Reading a nanobody interface on a cacao B3 domain

The surface this nanobody covered took in a short helix, the loop that follows it and several strands, a mix of hydrophobic side chains, charged groups and exposed backbone. It belongs to a TF-B3 domain-containing protein from Theobroma cacao.

The target sequence: MREVFVKKVSTVKDKEKGLRISSKEGNLDLLPKGNCELRVQSESGELDLELIQADGDSCIIRGKGWRDFIRHYDLGATVTLYLDDNGSYKLQAGI

The starting nanobody, 117 residues long: QVQLVESGGGLVQPGGSLRLSCAASRSISGLLRVGWYRQAPGKERESVASHVLGATASYADSVKGRFTISRDNAKNTVYLQMNSLKPEDTAVYYCTTFSLASLEESWGQGTQVTVSS

Modelled complex:
């Protein structure tokens, strides 16, 4: 598995409005280059995340799938996205 | 390295259709991302369509609803179906890929699409 990004969820805005990811947090070449829905596997099952391109070569992970996933974790949780050798995305969070 | 050869370009009247093909020298089943870019004379190269495994396809706003990207793994070919073509779509179209295994981006040499009366 490759690590796509790692970022701490620090604010209520991160949970409710979406998590911004820049090249500081990961390798954005492993993500879609346009706005789309990204399918991920998680402990909560399969989720669809809205991926939105943003300024400064960054993107935002948001939408119902994101909120459904992240509501189970407190602020301070670290979110990690993995990509396996088959091209499947895996989303995890923890302290 | 994956070699890419585009075909299917040409001259077409406004409102017409073309299907671009991008033949890959190796299996495309391991390509994380495939895409199409275009460049008109005097303009910057722009993304037209892109698809990552496990995601929905993305499109430039100017082509949404008219263009469709697809893959055929059995034929090692990426397609761009272009419908309702407009003169503004006139450009050289480039196929691009990103390999998950090698982390390398590859580009074809391009195919000319001209939409004119």

All structures and changes in binding described here were computed, and none was measured. Numbering runs sequentially along each chain and follows no antibody scheme. A script chose the replacements, all in the binder, and each variant was compared with the parent, meaning the best design up to that point.

At the outset, the binder's CDR1 lay by the target's helix, CDR2 ran along the strand carrying the target's E37 to R39, and CDR3 reached from the helix to the target's L83 and D85.

V52N+L103E made the binder stickier toward the target in the prediction. In CDR2, V52 had rested against the target's P32 and Y89, and asparagine kept the proline contact while hydrogen bonding to the tyrosine. In CDR3, L103 had only grazed the target's R2 and L30, whereas glutamate formed a salt bridge with R2. Both replacements gave a polar target group a suitable partner, though their shares of the gain could not be separated. This variant became the parent.

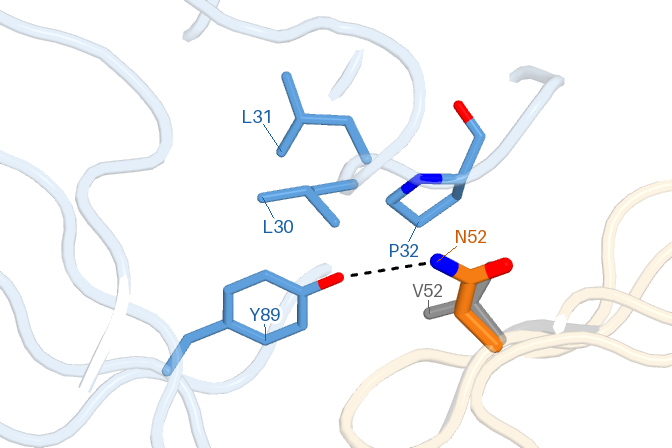
V52N among the target's L30, L31, P32 and Y89, with the old side chain in gray, the new one in orange and target residues in blue. Dashes in these pictures mark polar contacts in a single prediction; some don't hold up in repeat predictions, and the text doesn't count them.

With G54Q+L100H, the modelled complex seemed far more loosely bound, and no reliable binding arrangement emerged. In the parent, G54 of CDR2 paired its backbone with that of the target's R39. L100 of CDR3 made a backbone hydrogen bond to the target's R2 and leaned on R2 and L83. The variant added bulk at one site and polarity at the other, but the old contacts did not reveal whether either was the trouble. The parent was kept.

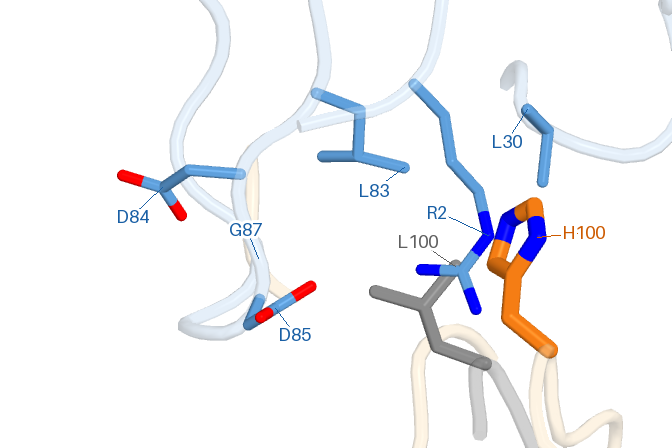
L100H overlaid on the parent's pose, near the target's R2, L30, L83 and D85.

As a result of R33N, predicted affinity fell sharply. The binder's R33, in CDR1, hydrogen bonded to the backbone of the target's D29 and L31 and lay against its K33, despite their shared positive charge. Asparagine can donate hydrogen bonds too, but it is probably too short to reach the same backbone. The model could not place this variant with confidence, and arginine stayed.

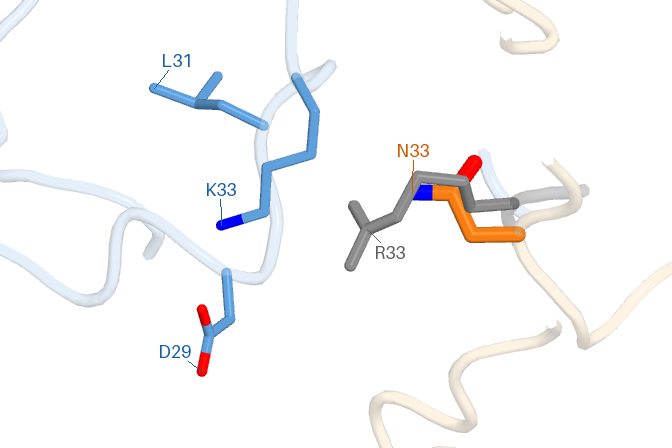
R33N on the parent's pose, beside the target's D29, L31 and K33.

A101E was predicted to make the nanobody stickier. This CDR3 position only brushed the target's R2, both as alanine and as glutamate, so the contacts did not explain the gain. A negative charge near an arginine might help at a distance, but no new salt bridge appeared. E101 was carried forward in the new parent.

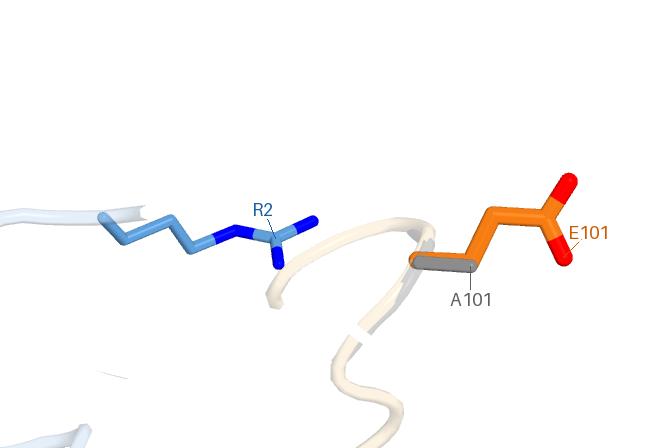
A101E next to the target's R2.

With S58A, the computed complex seemed about as tightly bound as before. Serine at this CDR2 position sat against the target's G34, and alanine did the same. The hydroxyl apparently added little in this parent, and either small side chain fitted against the loop. With nothing gained, S58 was retained.

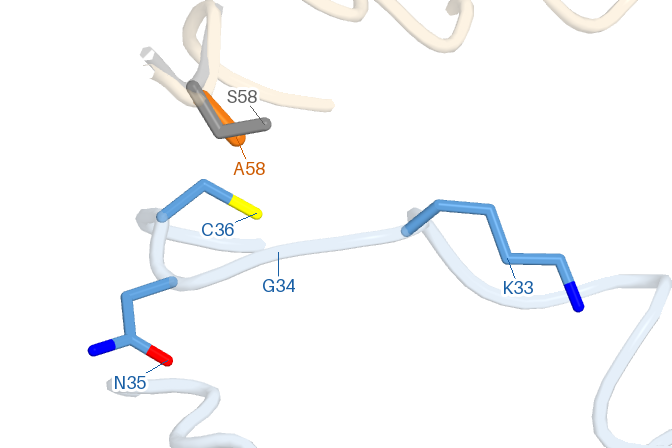
S58A beside the target's K33, G34, N35 and C36.

R33Y+L100H brought a large drop in expected affinity and left no trustworthy pose. Tyrosine removed the arginine that bonded to the backbone of the target's D29 and L31. Histidine displaced a leucine that now rested on the target's R2, L83 and D85. The earlier result with R33N cast suspicion on the CDR1 replacement, but this pair alone could not settle the matter. Neither was adopted.

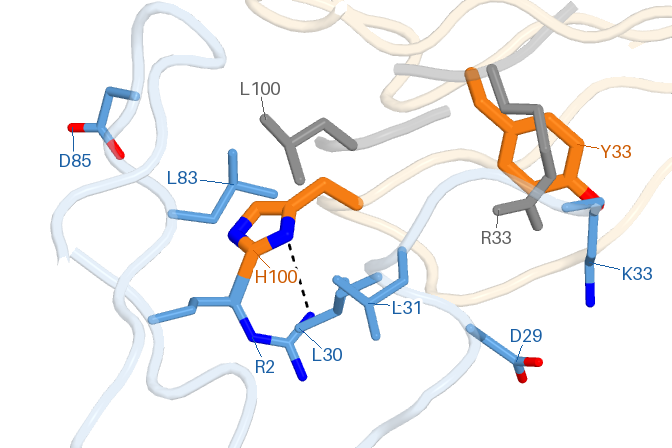
L100H and R33Y with the target's R2, D29, L31, K33, L83 and D85.

R33Y alone left the binder far less sticky in the model, again without a dependable pose. The tyrosine was therefore enough to cause such a loss with no change at position 100. Its ring is large but rigid, and its hydroxyl probably cannot reproduce the way a flexible arginine offers hydrogen bonds to the target's backbone at D29 and L31. The parent stood.

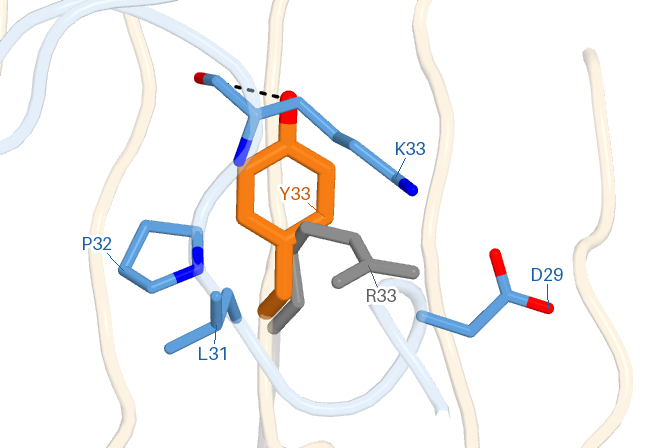
R33Y by the target's D29, L31, P32 and K33.

With L32F+E103R, the predicted complex seemed much looser and could not be firmly positioned. The binder's L32, in CDR1, had nestled against the target's L30 and L83, where a phenyl ring might be too bulky. At position 103, arginine replaced the salt bridge partner of the target's R2 with a like charge. Either replacement could have done the damage, and both were discarded.

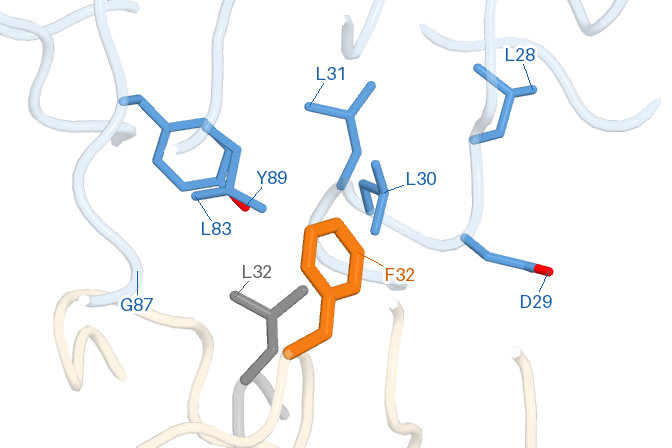
L32F superimposed on the parent's pose, among target residues including L30, L83, G87 and Y89.

As a result of G54Q+L100H, tried now on the parent carrying E101, predicted affinity increased. Q54 kept the backbone pairing with the target's R39 and added side chain contact with its Y89. H100 kept the backbone bond to the target's R2 and the contact with L83. It no longer packed against R2 or D85, but it hydrogen bonded to the backbone of D85, which a leucine side chain cannot do. Elsewhere, the binder's E103 gained a hydrogen bond to the target's N27, and the binder's L53 eased away from the target's G87.

This variant became the parent. The same pair had fared very badly when position 101 was alanine, so its value appeared to depend on E101. The contacts did not show why, and some of the reversal may reflect uncertainty in the modelling.

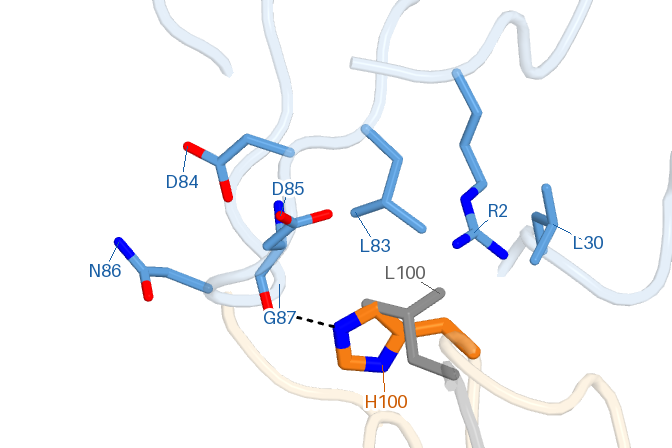
L100H with the target's R2, L30, L83, D84, D85, N86 and G87.

L53Y+F98K rendered the binder much less sticky by prediction, with no convincing docked arrangement. L53 of CDR2 had only skimmed the target's L38, N86, G87 and Y89, while F98 of CDR3 lay on the helix at the target's D29 and L30. Lysine might look like a good partner for that aspartate, but it gave up the ring's broad hydrophobic face. Tyrosine may also have crowded position 53, so the cause stayed open. The parent was unchanged.

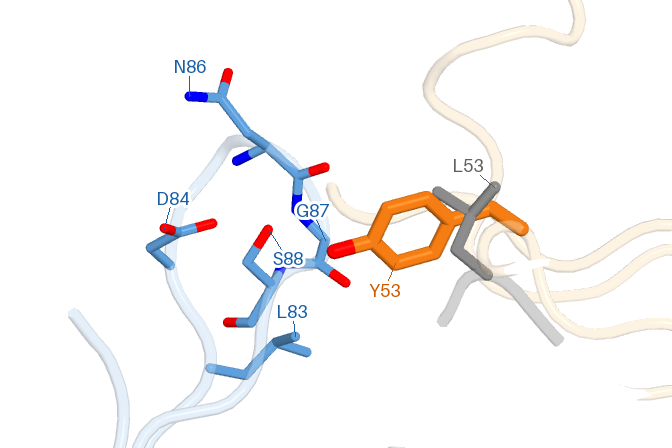
L53Y laid onto the parent's pose, near the target's L83, D84, N86, G87 and S88.

With L32V, the modelled complex seemed far more weakly bound, and its pose became uncertain. Valine is hydrophobic like leucine, but it is a carbon shorter and branches next to the backbone. It probably could not span the target's L30 and L83 as leucine had, which suggests that shape mattered here as well as greasiness. L32 was kept.

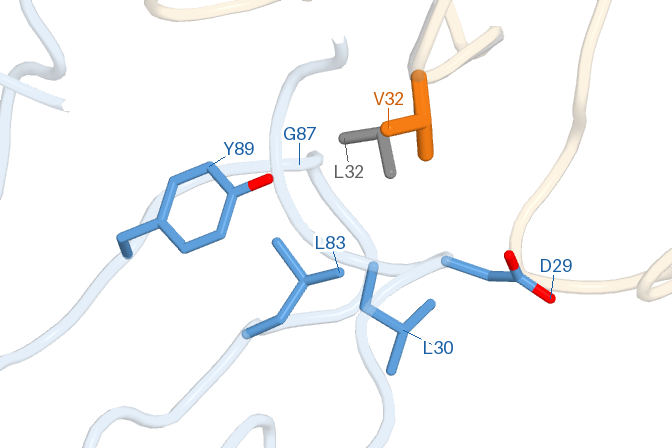
L32V on the parent's pose, facing the target's D29, L30, L83, G87 and Y89.

Computed affinity decreased steeply as a result of E103T, and no credible pose remained. The binder's glutamate had made both a salt bridge with the target's R2 and a hydrogen bond to its N27. Threonine is polar but short and neutral, so it could not supply the charge pair and probably lacked the reach for N27. This lone replacement supported a real role for E103, which stayed.

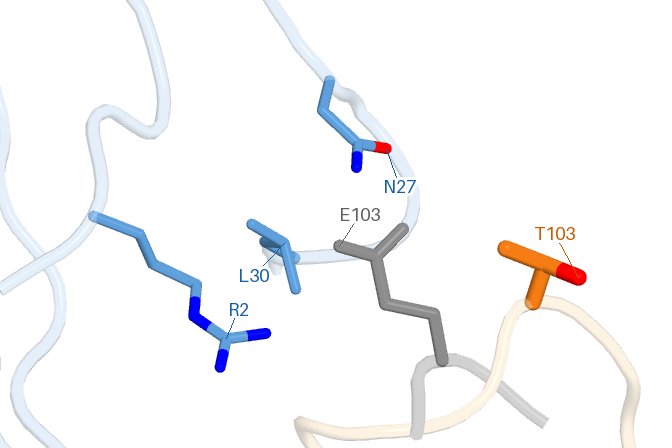
E103T overlaid on the parent's pose, with the target's R2, N27 and L30.

T56N+E103L was expected to make the binder far less sticky, and the model found no secure placement for it. In CDR2, T56 had bonded to the backbone of the target's E37 through both its own backbone and its hydroxyl, a geometry asparagine might not match. Leucine at 103 restored the starting residue, which cannot make the polar bonds to the target's R2 and N27. Given E103T, that loss may have been enough, leaving the effect of T56N unknown. Both were dropped.

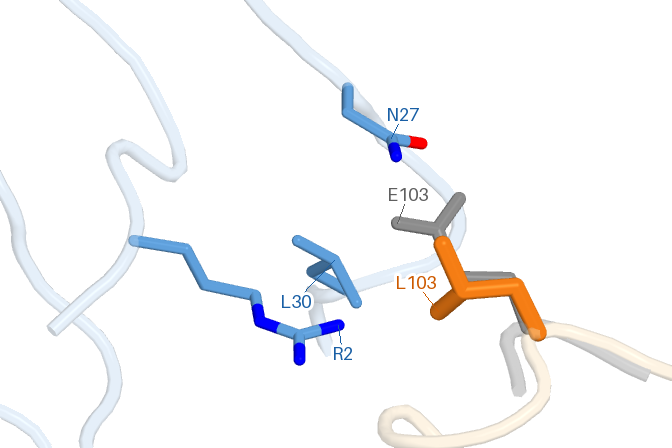
E103L placed on the parent's pose, near the target's R2, N27 and L30.

With H100L+E101A, the predicted complex seemed much less tightly bound and had no well-defined pose. Reverting these CDR3 residues removed the histidine that bonded to the backbone of the target's D85, along with a glutamate that only grazed its R2 and D85. Yet L100 and A101 had served in an earlier parent, which differed from this variant only in having G54. Q54 may therefore need the altered CDR3, though the contacts offered no mechanism. H100 and E101 remained.

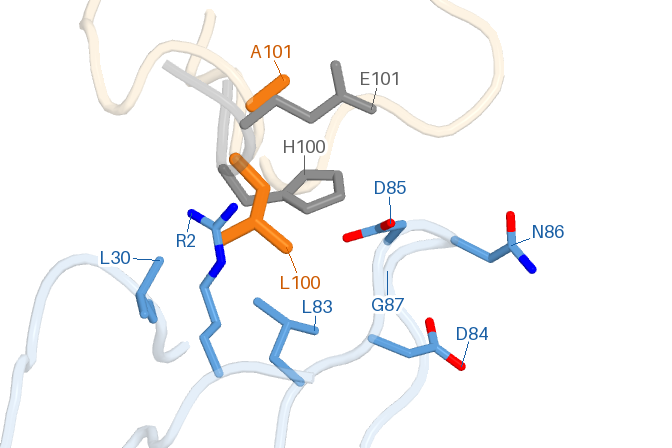
H100L and E101A on the parent's pose, with target residues including R2, L83 and D85.

S50L+A55Y caused a large decrease in modelled affinity, without a reliable pose. In CDR2, S50 had scarcely met the target's K33, and A55 sat against the target's L38, between the binder residues that paired with that strand. Both replacements added bulk, and a tyrosine at 55 could plausibly have pushed the backbones apart. Neither was tested alone, and neither was kept.

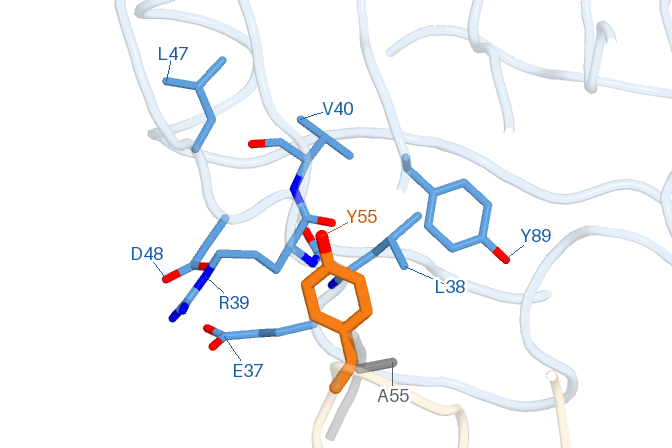
A55Y superimposed on the parent's pose, beside target residues including E37, L38, R39 and Y89.

R33S made the binder far less sticky in the calculation, with no clear way to sit on the target. A small serine relieved the like-charge encounter with the target's K33, but presumably could not reach the backbone of its D29 and L31. As with asparagine and tyrosine, removing the repulsion apparently did not repay the loss of arginine's bonds. The parent was retained.

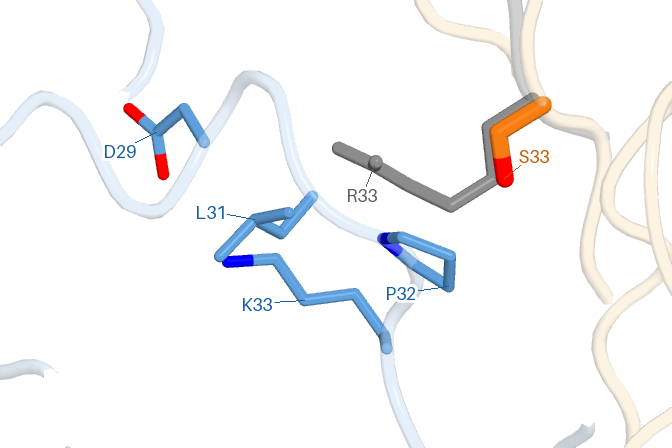
R33S laid onto the parent's pose, by the target's D29, L31, P32 and K33.

With L32V+T56N, the computed complex seemed far looser and its arrangement doubtful. The pair shortened the side chain lying on the target's L30 and L83 and removed the hydroxyl bonded to the backbone of its E37. L32V had already caused a large predicted loss alone, so this showed only that T56N did not rescue it. The variant was set aside.

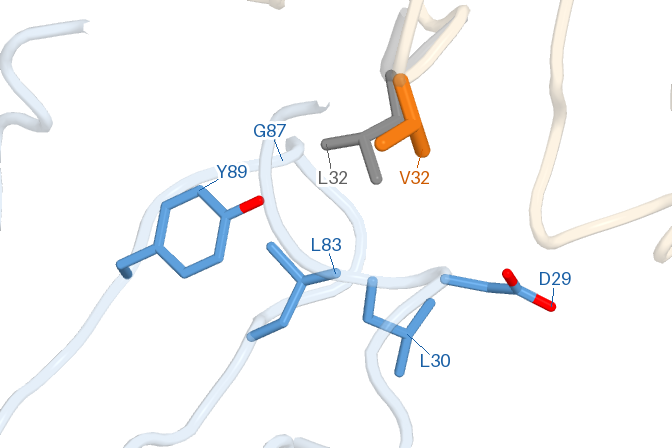
L32V on the parent's pose, near the target's D29, L30, L83, G87 and Y89.

As a result of F98N, predicted affinity dropped greatly, and no confident placement was found. The binder's phenylalanine had covered the target's D29 and L30, a surface that a small polar amide would cover poorly. Together with the variant containing F98K, this suggested that the helix favors a broad nonpolar partner. F98 stayed.

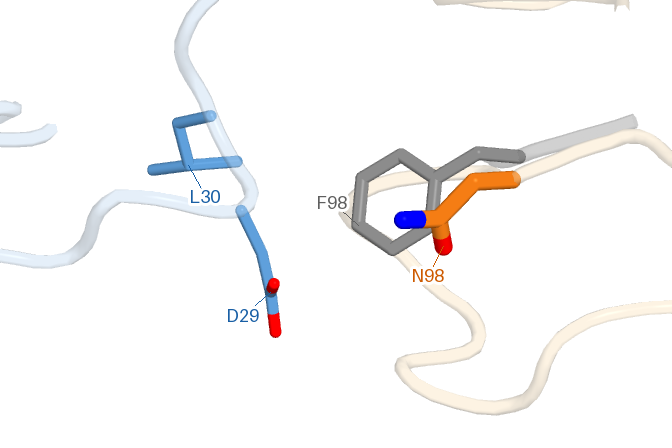
F98N overlaid on the parent's pose, against the target's D29 and L30.

The best design overall carried V52N+G54Q+L100H+A101E+L103E. It was predicted to bind far better than the starting nanobody, with a confidently modelled interface in which the binder's S58 also hydrogen bonded to the backbone of the target's K33.

Its sequence: QVQLVESGGGLVQPGGSLRLSCAASRSISGLLRVGWYRQAPGKERESVASHNLQATASYADSVKGRFTISRDNAKNTVYLQMNSLKPEDTAVYYCTTFSHESEEESWGQGTQVTVSS

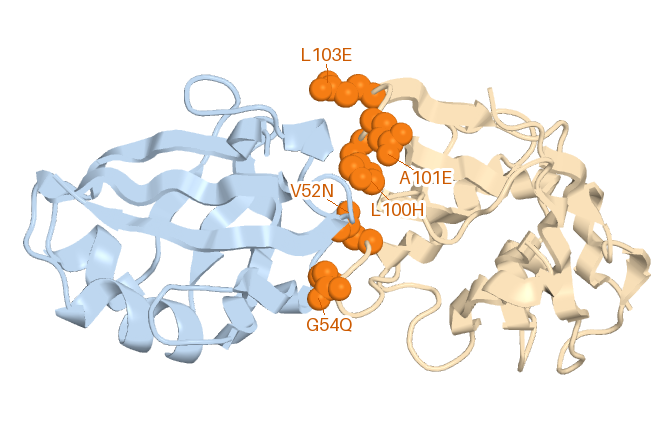
The whole final complex, with the target in pale blue, the binder in pale orange and side chains that differ from the start as orange spheres.

The predictions favor a binder that covers the target's helix and nearby L83 with well-fitted hydrophobic side chains, leucine at 32 and phenylalanine at 98, and that reaches the target's backbone at D29 and L31 with arginine at 33. They also favor glutamate at 103, facing the target's R2 and N27. Single replacements at each of these four binder positions brought large predicted losses.

Along the target's E37 to R39 strand, the favored design kept its backbone pairing through binder positions 54 and 56, with a small alanine at 55 and threonine at 56, although those side chains were never tested alone. Its N52 hydrogen bonded to the target's Y89, and position 58 accepted serine or alanine when tested. Q54 and H100 helped as a pair and only alongside E101, so the three are best kept together. What the predictions discourage is shortening L32, giving up R33, making position 98 small and polar, or removing the negative charge at 103.